Interviewer: The target is a PepSY domain-containing protein from Bacillales.

Target sequence: MSPNLTLNVVLDIAQQYKNKYELSGDISGDLEGAIRFYSKFDKVNGAVWLVVVNIESNDFFAENEYTIVISDREASVKYIIDPNGHVHSPESKRK

Starting binder: SARERLARILALVESPRPRIIRDADGNLYHVERVAQWVFEVRPFDGSEPIAVDAEELGENFEVAN

Predicted complex (target, then binder):
Amino acid sequence: MSPNLTLNVVLDIAQQYKNKYELSGDISGDLEGAIRFYSKFDKVNGAVWLVVVNIESNDFFAENEYTIVISDREASVKYIIDPNGHVHSPESKRK
Amino acid sequence: SARERLARILALVESPRPRIIRDADGNLYHVERVAQWVFEVRPFDGSEPIAVDAEELGENFEVAN
Repeated sequence: MSPNLTLNVVLDIAQQYKNKYELSGDISGDLEGAIRFYSKFDKVNGAVWLVVVNIESNDFFAENEYTIVISDREASVKYIIDPNGHVHSPESKRK
Repeated sequence: SARERLARILALVESPRPRIIRDADGNLYHVERVAQWVFEVRPFDGSEPIAVDAEELGENFEVAN
């Protein structure tokens, strides 16, 4: 299955999401390791891109990354998986 | 239990052992951790790999080797 988005477009989507929601962390410069395409991931219709964001852990928290899940078809972030494994979506932030 | 199966798969992916898991039907897959809570599961039959999260991994797969 061929992706609709390019790696650079996916990076831009992820960076814009991080900036919009003021999320910390950095996407590794090894983009082929940090950004991966899959034709199926259970919680999304259609193909996805997974973007790994590394955050600095502090003395009180051991978790050090989160994953941004991007729909290839919609060219948008569907949700993130936080360092504890919990799912957050852009629409859940209002109010 | 799914929690115990997940724990064994997590130990497997961090080891030098061949990273082979199977589903309930006995189909074999190679597993690789691609994010803290996300795994690539590659069928031995040559089909395209898919991604699964840790919950699905523990629910549907077990160590095969």

Designer: All structures and binding effects here are computed, not measured.

Interviewer: The first trial changes binder aspartate 53, a loop residue touching target Phe41 and salt-bridging Lys43, to asparagine. Is that worth keeping?

Designer: Yes, predicted binding improves, so this becomes the template for further substitutions. Asn53 hydrogen-bonds to target Asp42. Removing a negative charge near that aspartate may outweigh losing the salt bridge and nearby contacts with target Lys40.

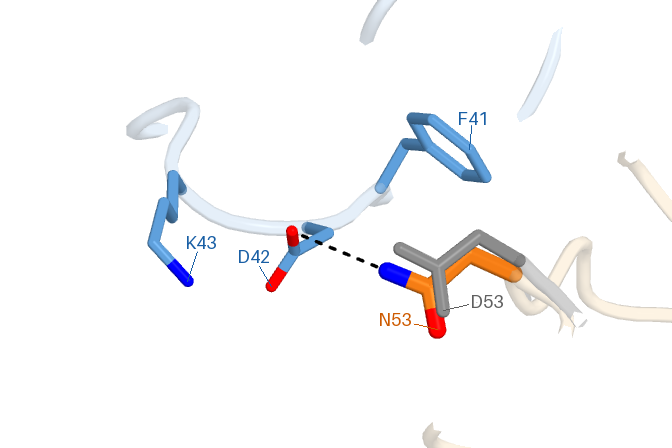
Aspartate 53 to asparagine, old side chain gray and new orange, with target Phe41, Asp42 and Lys43 in blue. In every panel, a dashed line is a polar contact in that particular model; the discussion ignores those that don't recur across predictions.

Interviewer: Binder Ala51 lies against target Tyr38 and Phe41. Does alanine 51 to leucine, with asparagine 53 to serine, reduce affinity?

Designer: Yes, predicted affinity falls sharply, and no reliable binding arrangement emerges. Leucine may crowd those rings, though serine could contribute.

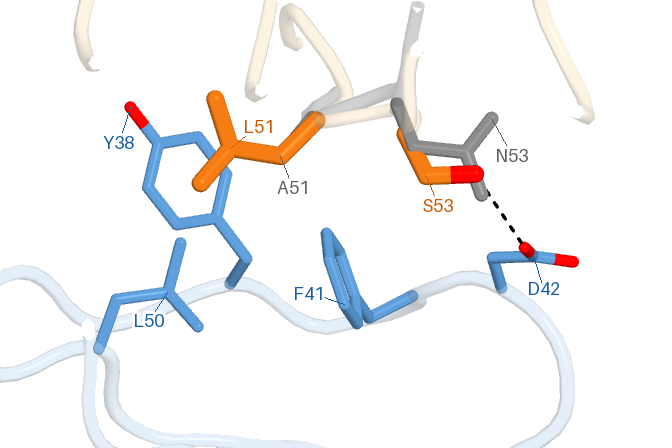
Alanine 51 to leucine and asparagine 53 to serine, with target Tyr38, Phe41 and Asp42.

Interviewer: Does proline 49 to alanine, in a binder loop grazing target Tyr38, improve or spoil binding?

Designer: Neither, in the prediction. Alanine makes the same faint contact, and the template keeps proline.

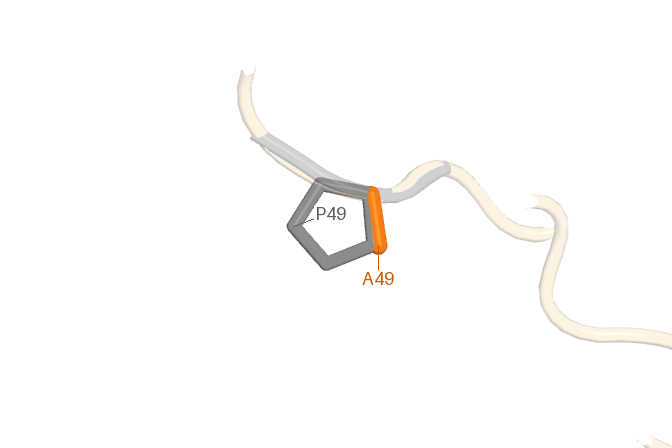
Proline 49 to alanine, with no target residue close enough to draw.

Interviewer: Binder Ala35 brushes target Val52, Glu65 and Thr67. Are alanine 35 to phenylalanine and alanine 51 to lysine worth adopting?

Designer: No, computed binding declines steeply, leaving the binder's placement uncertain. Either strand position may lack room for a large side chain.

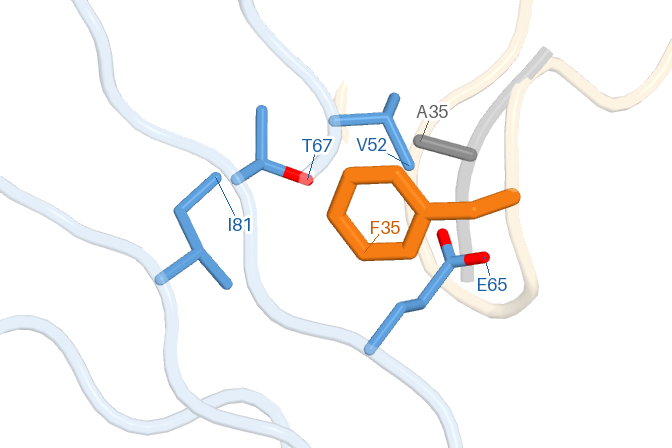
Alanine 35 to phenylalanine, overlaid on the earlier pose beside target Val52, Glu65 and Thr67.

Interviewer: In the binder, Gln36 contacts target Glu65, while Trp37 covers target Ile81, Asn84 and Gly85 and hydrogen-bonds to Pro83's backbone. Do glutamine 36 to serine and tryptophan 37 to lysine reduce affinity?

Designer: Yes, modelled affinity drops greatly. Ser36 retains target Glu65 and bonds to Pro83, but Lys37 loses target Ile81 and Pro83. Losing the broad indole ring is the likelier cause.

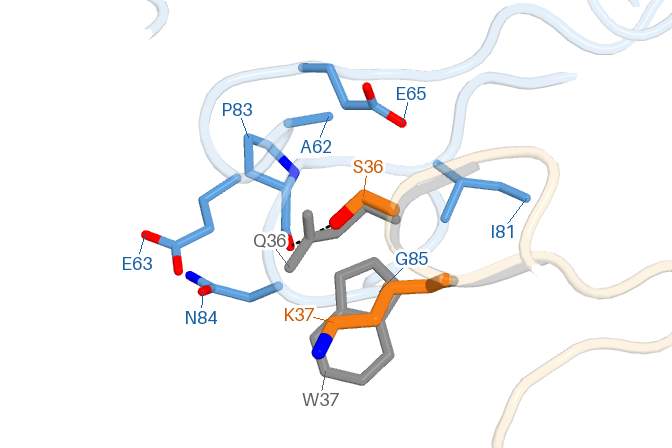
Glutamine 36 to serine and tryptophan 37 to lysine, with target Glu65, Ile81 and Pro83.

Interviewer: Does glutamine 36 to arginine, beside target Glu65, help or hurt when paired with alanine 54 to glutamine, a helix position without steady contact?

Designer: The pair improves predicted binding and joins the template. Binder Arg36 keeps the same packing and backbone hydrogen bond, and Gln54 stays uninvolved, so contacts don't explain the gain. Attraction to the negative glutamate is one possibility.

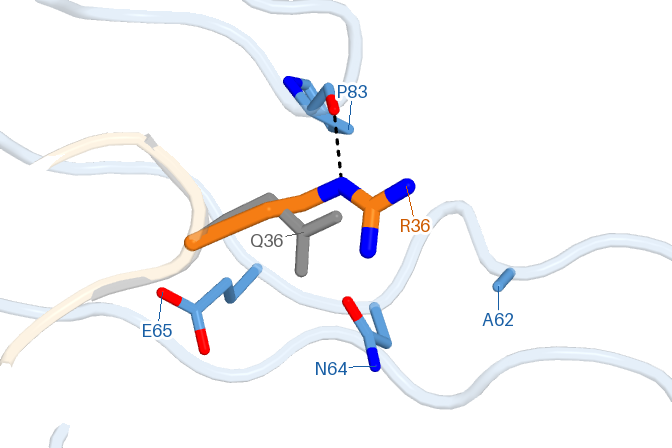
Glutamine 36 to arginine, with target Glu65 and Pro83.

Interviewer: Binder Glu40 salt-bridges target Arg36 and hydrogen-bonds to Tyr38, while binder Glu48 bonds to target Met1's backbone. Are glutamate 40 to arginine and glutamate 48 to glutamine worth keeping?

Designer: No, predicted binding is far worse, with no dependable pose. I suspect the new arginine repels target Arg36.

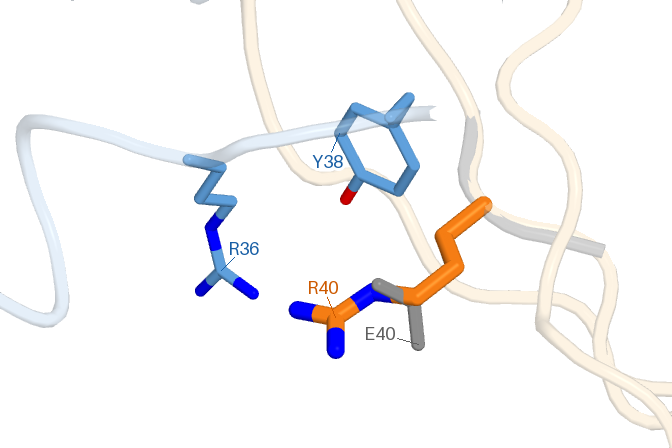
Glutamate 40 to arginine, overlaid on the earlier pose beside target Arg36 and Tyr38.

Interviewer: Binder Val34 rests on target Arg36, and binder Val52 grazes target Phe41. Do valine 34 to glutamate and valine 52 to leucine lower affinity?

Designer: Yes, computed affinity falls heavily. Yet Glu34 gains a salt bridge to target Arg36 and a hydrogen bond to Tyr38, while Leu52 remains peripheral. The contacts leave this unexplained, though Glu34 might compete with binder Glu40.

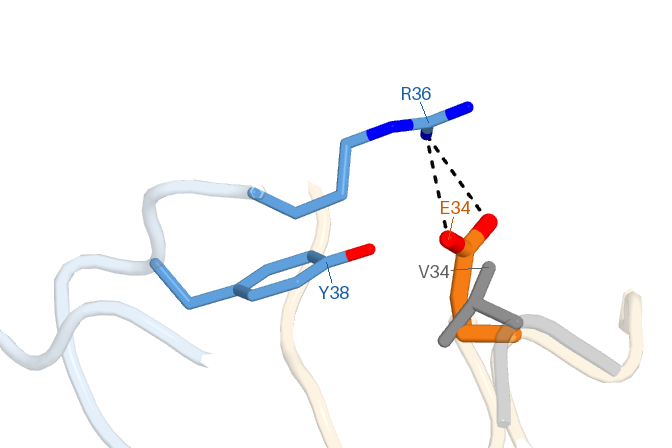
Valine 34 to glutamate, with target Arg36 and Tyr38.

Interviewer: Take alanine 24 to lysine, in a loop without steady contact, and alanine 35 to serine, near target Val52, Glu65 and Thr67. Do they improve or spoil binding?

Designer: They spoil predicted binding badly. Their contacts stay the same, and binder Glu48 adds packing against target Met1, so the cause is unclear.

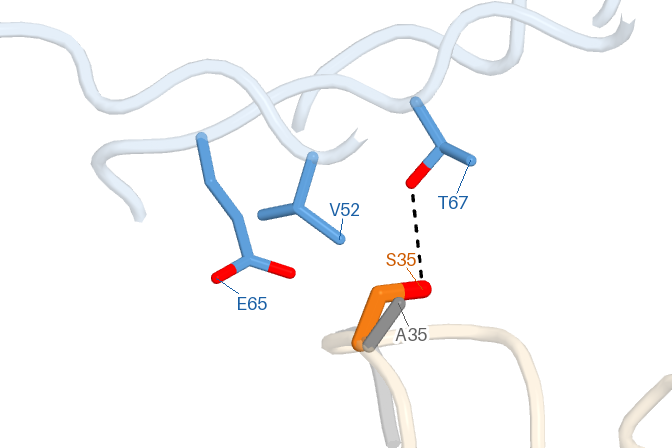
Alanine 35 to serine, with target Val52, Glu65 and Thr67.

Interviewer: Binder Glu40 and Ala51 both touch target Tyr38. Would you keep glutamate 40 to isoleucine with alanine 51 to tryptophan?

Designer: No, modelled binding declines severely, and no convincing complex forms. Isoleucine cannot make the salt bridge and tryptophan probably crowds the target's rings, so either could be responsible.

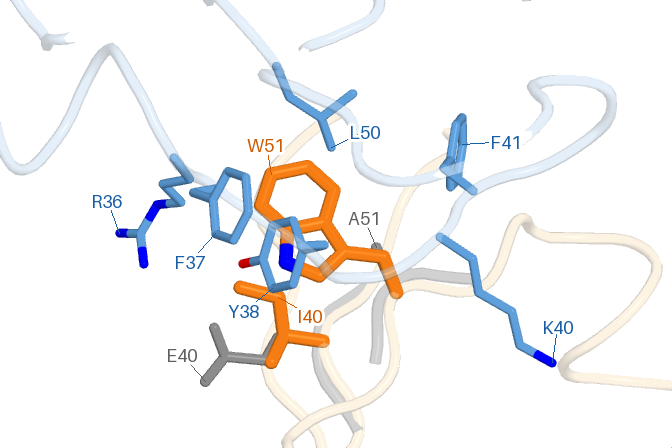
Glutamate 40 to isoleucine and alanine 51 to tryptophan, overlaid on the earlier pose beside target Arg36, Tyr38 and Phe41.

Interviewer: Does glutamate 40 to aspartate alone, keeping the charge facing target Arg36, reduce affinity?

Designer: Yes, predicted affinity decreases. Asp40 still holds target Tyr38 but loses the salt bridge, suggesting that reach matters as well as charge.

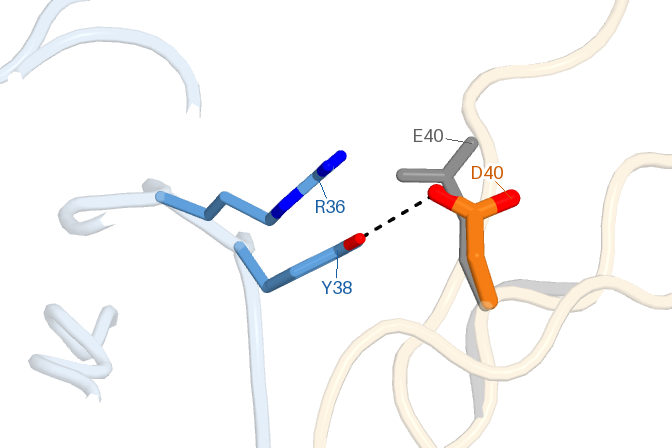
Glutamate 40 to aspartate, with target Arg36 and Tyr38.

Interviewer: Binder Arg36 bonds to target Glu65, and binder Glu48 to target Met1. Do arginine 36 to proline and glutamate 48 to aspartate help or hurt?

Designer: They hurt computed binding, although contacts with target Lys40 return. Asp48 keeps its bond, but Pro36 has no backbone NH to offer target Glu65, and binder Trp37 loses packing against target Pro83. That points toward proline.

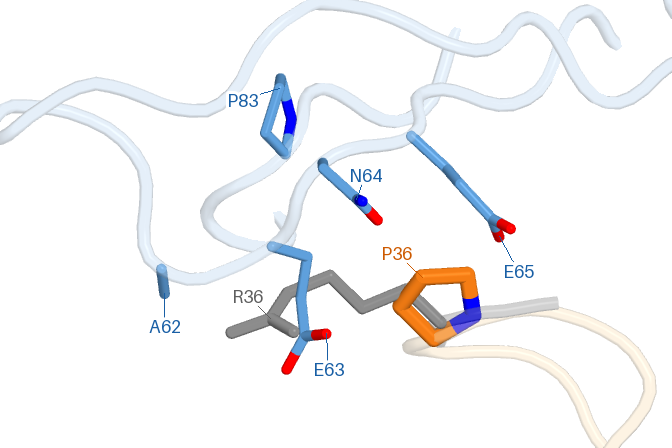
Arginine 36 to proline, with target Glu63, Glu65 and Pro83.

Interviewer: Binder Ala35 skims target Thr67, and binder Ile50 skims target Tyr38. Are alanine 35 to serine and isoleucine 50 to glutamate worth adopting?

Designer: No, predicted binding is much weaker. Ser35 hydrogen-bonds to target Thr67 and Glu50 meets target Lys40, but binder Val38 leaves target Leu50. Both trials with Ser35 fare badly, hinting that a hydroxyl fits poorly there, though neither isolates it.

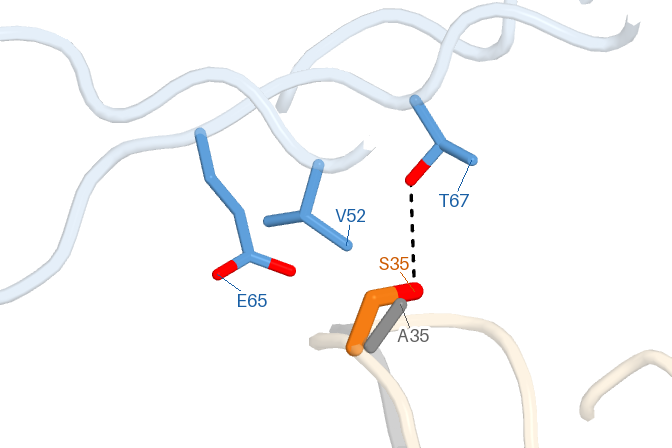
Alanine 35 to serine, beside target Val52, Glu65 and Thr67.

Interviewer: Does glutamate 48 to serine, replacing the partner of target Met1's backbone, reduce affinity?

Designer: No, modelled affinity seems steady, and the template stands. That bond disappears, but binder residues 49 to 51 gain contacts with target Tyr38 and Lys40, perhaps compensating.

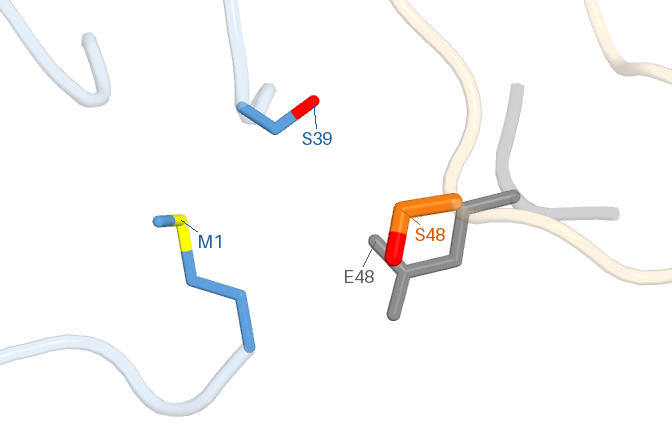
Glutamate 48 to serine, with target Met1 and Ser39.

Interviewer: In that loop, by target Met1 and Tyr38, does glutamate 48 to aspartate plus proline 49 to alanine improve or spoil binding?

Designer: It improves predicted binding, and both enter the template. Asp48 holds target Met1, Ala49 packs against target Tyr38 and pairs backbones with Ser39, and contacts with target Lys40 return. Replacing proline frees a backbone NH, but that was neutral on an earlier template, so the gain may need the combination.

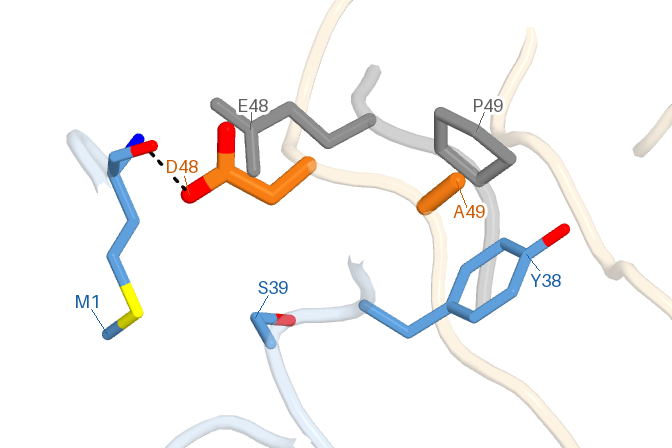
Glutamate 48 to aspartate and proline 49 to alanine, with target Met1, Tyr38 and Ser39.

Interviewer: Is glutamate 40 to phenylalanine, facing target Arg36 and Tyr38, worth keeping?

Designer: No, computed binding plunges, with no trustworthy pose. The ring presumably cannot replace the carboxylate's salt bridge and hydrogen bond.

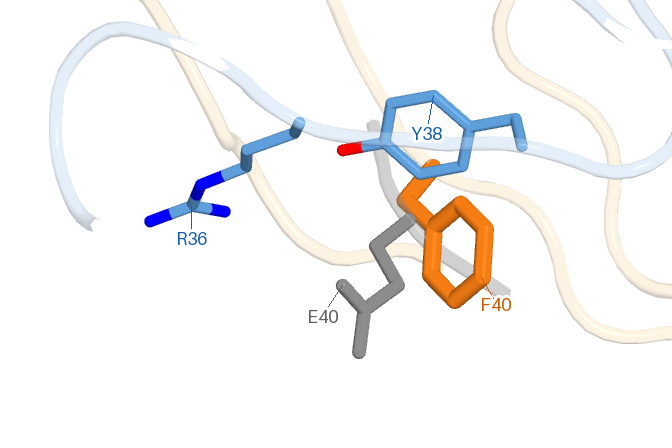
Glutamate 40 to phenylalanine, with target Arg36 and Tyr38.

Interviewer: Binder Glu32 grazes target Arg36, and binder Asn53 now only brushes target Phe41 and Asp42. Do glutamate 32 to tyrosine and asparagine 53 to isoleucine reduce affinity?

Designer: Yes, predicted affinity decreases. Ile53 rests on target Phe41, and Tyr32 makes no lasting contact. The cost may be indirect, since binder Glu40 loses its salt bridge and binder Val38 loses target Leu50.

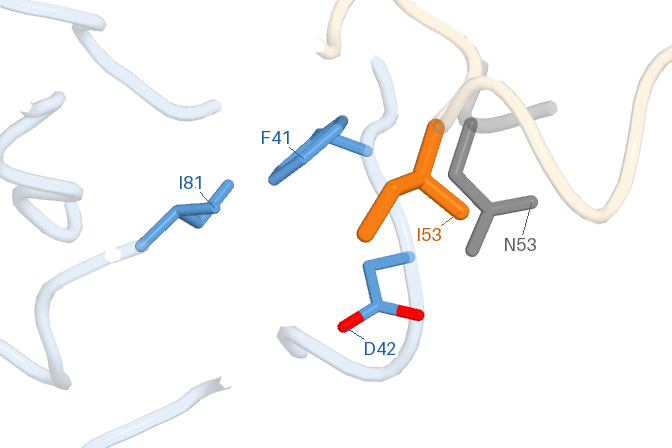
Asparagine 53 to isoleucine, with target Phe41, Asp42 and Ile81.

Interviewer: And does asparagine 53 to methionine help or hurt alongside valine 41 to leucine, a binder strand position without steady contact?

Designer: It seems to do neither in the prediction, so the template stays. Met53 spreads over target Phe41, Asp42 and Ile81, while Leu41 adds no contact. Lost contacts with target Pro83 and Leu50 may offset that packing.

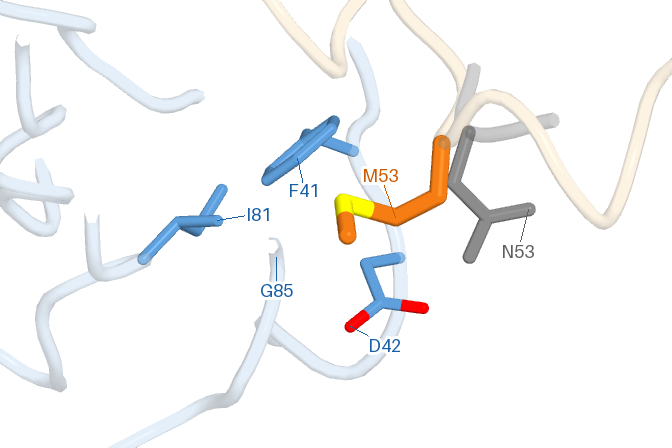
Asparagine 53 to methionine, with target Phe41, Asp42 and Ile81.

Interviewer: Which design is best overall?

Designer: The binder carrying Arg36, Asp48, Ala49, Asn53 and Gln54. It is predicted to bind far better than the start, with a confidently modelled interface.

Final sequence: SARERLARILALVESPRPRIIRDADGNLYHVERVARWVFEVRPFDGSDAIAVNQEELGENFEVAN

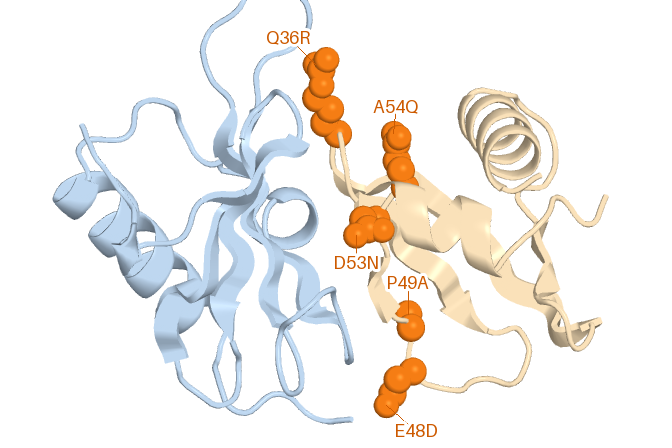
The final complex, target pale blue and binder pale orange, with changed side chains as orange spheres.

Interviewer: What does this target want from a binder?

Designer: The predictions favor glutamate at binder position 40, long enough to reach target Arg36 and Tyr38. They also favor tryptophan at 37 over target Ile81 and Pro83 to Gly85, and a backbone NH at 36, here arginine's, for target Glu65. Compact valines at 34 and 38 supply packing. Binder positions 48 to 51 do best as aspartate, alanine, isoleucine and alanine, pairing backbones with target Ser39 and Lys40, while neutral asparagine at 53 suits target Asp42.

They argue against shortening Glu40 or removing its charge. Less certainly, because those substitutions come paired, they disfavor enlarging binder Ala35 or Ala51, proline at 36, lysine at 37 and glutamate at 34. Extra contacts alone don't ensure better predicted binding.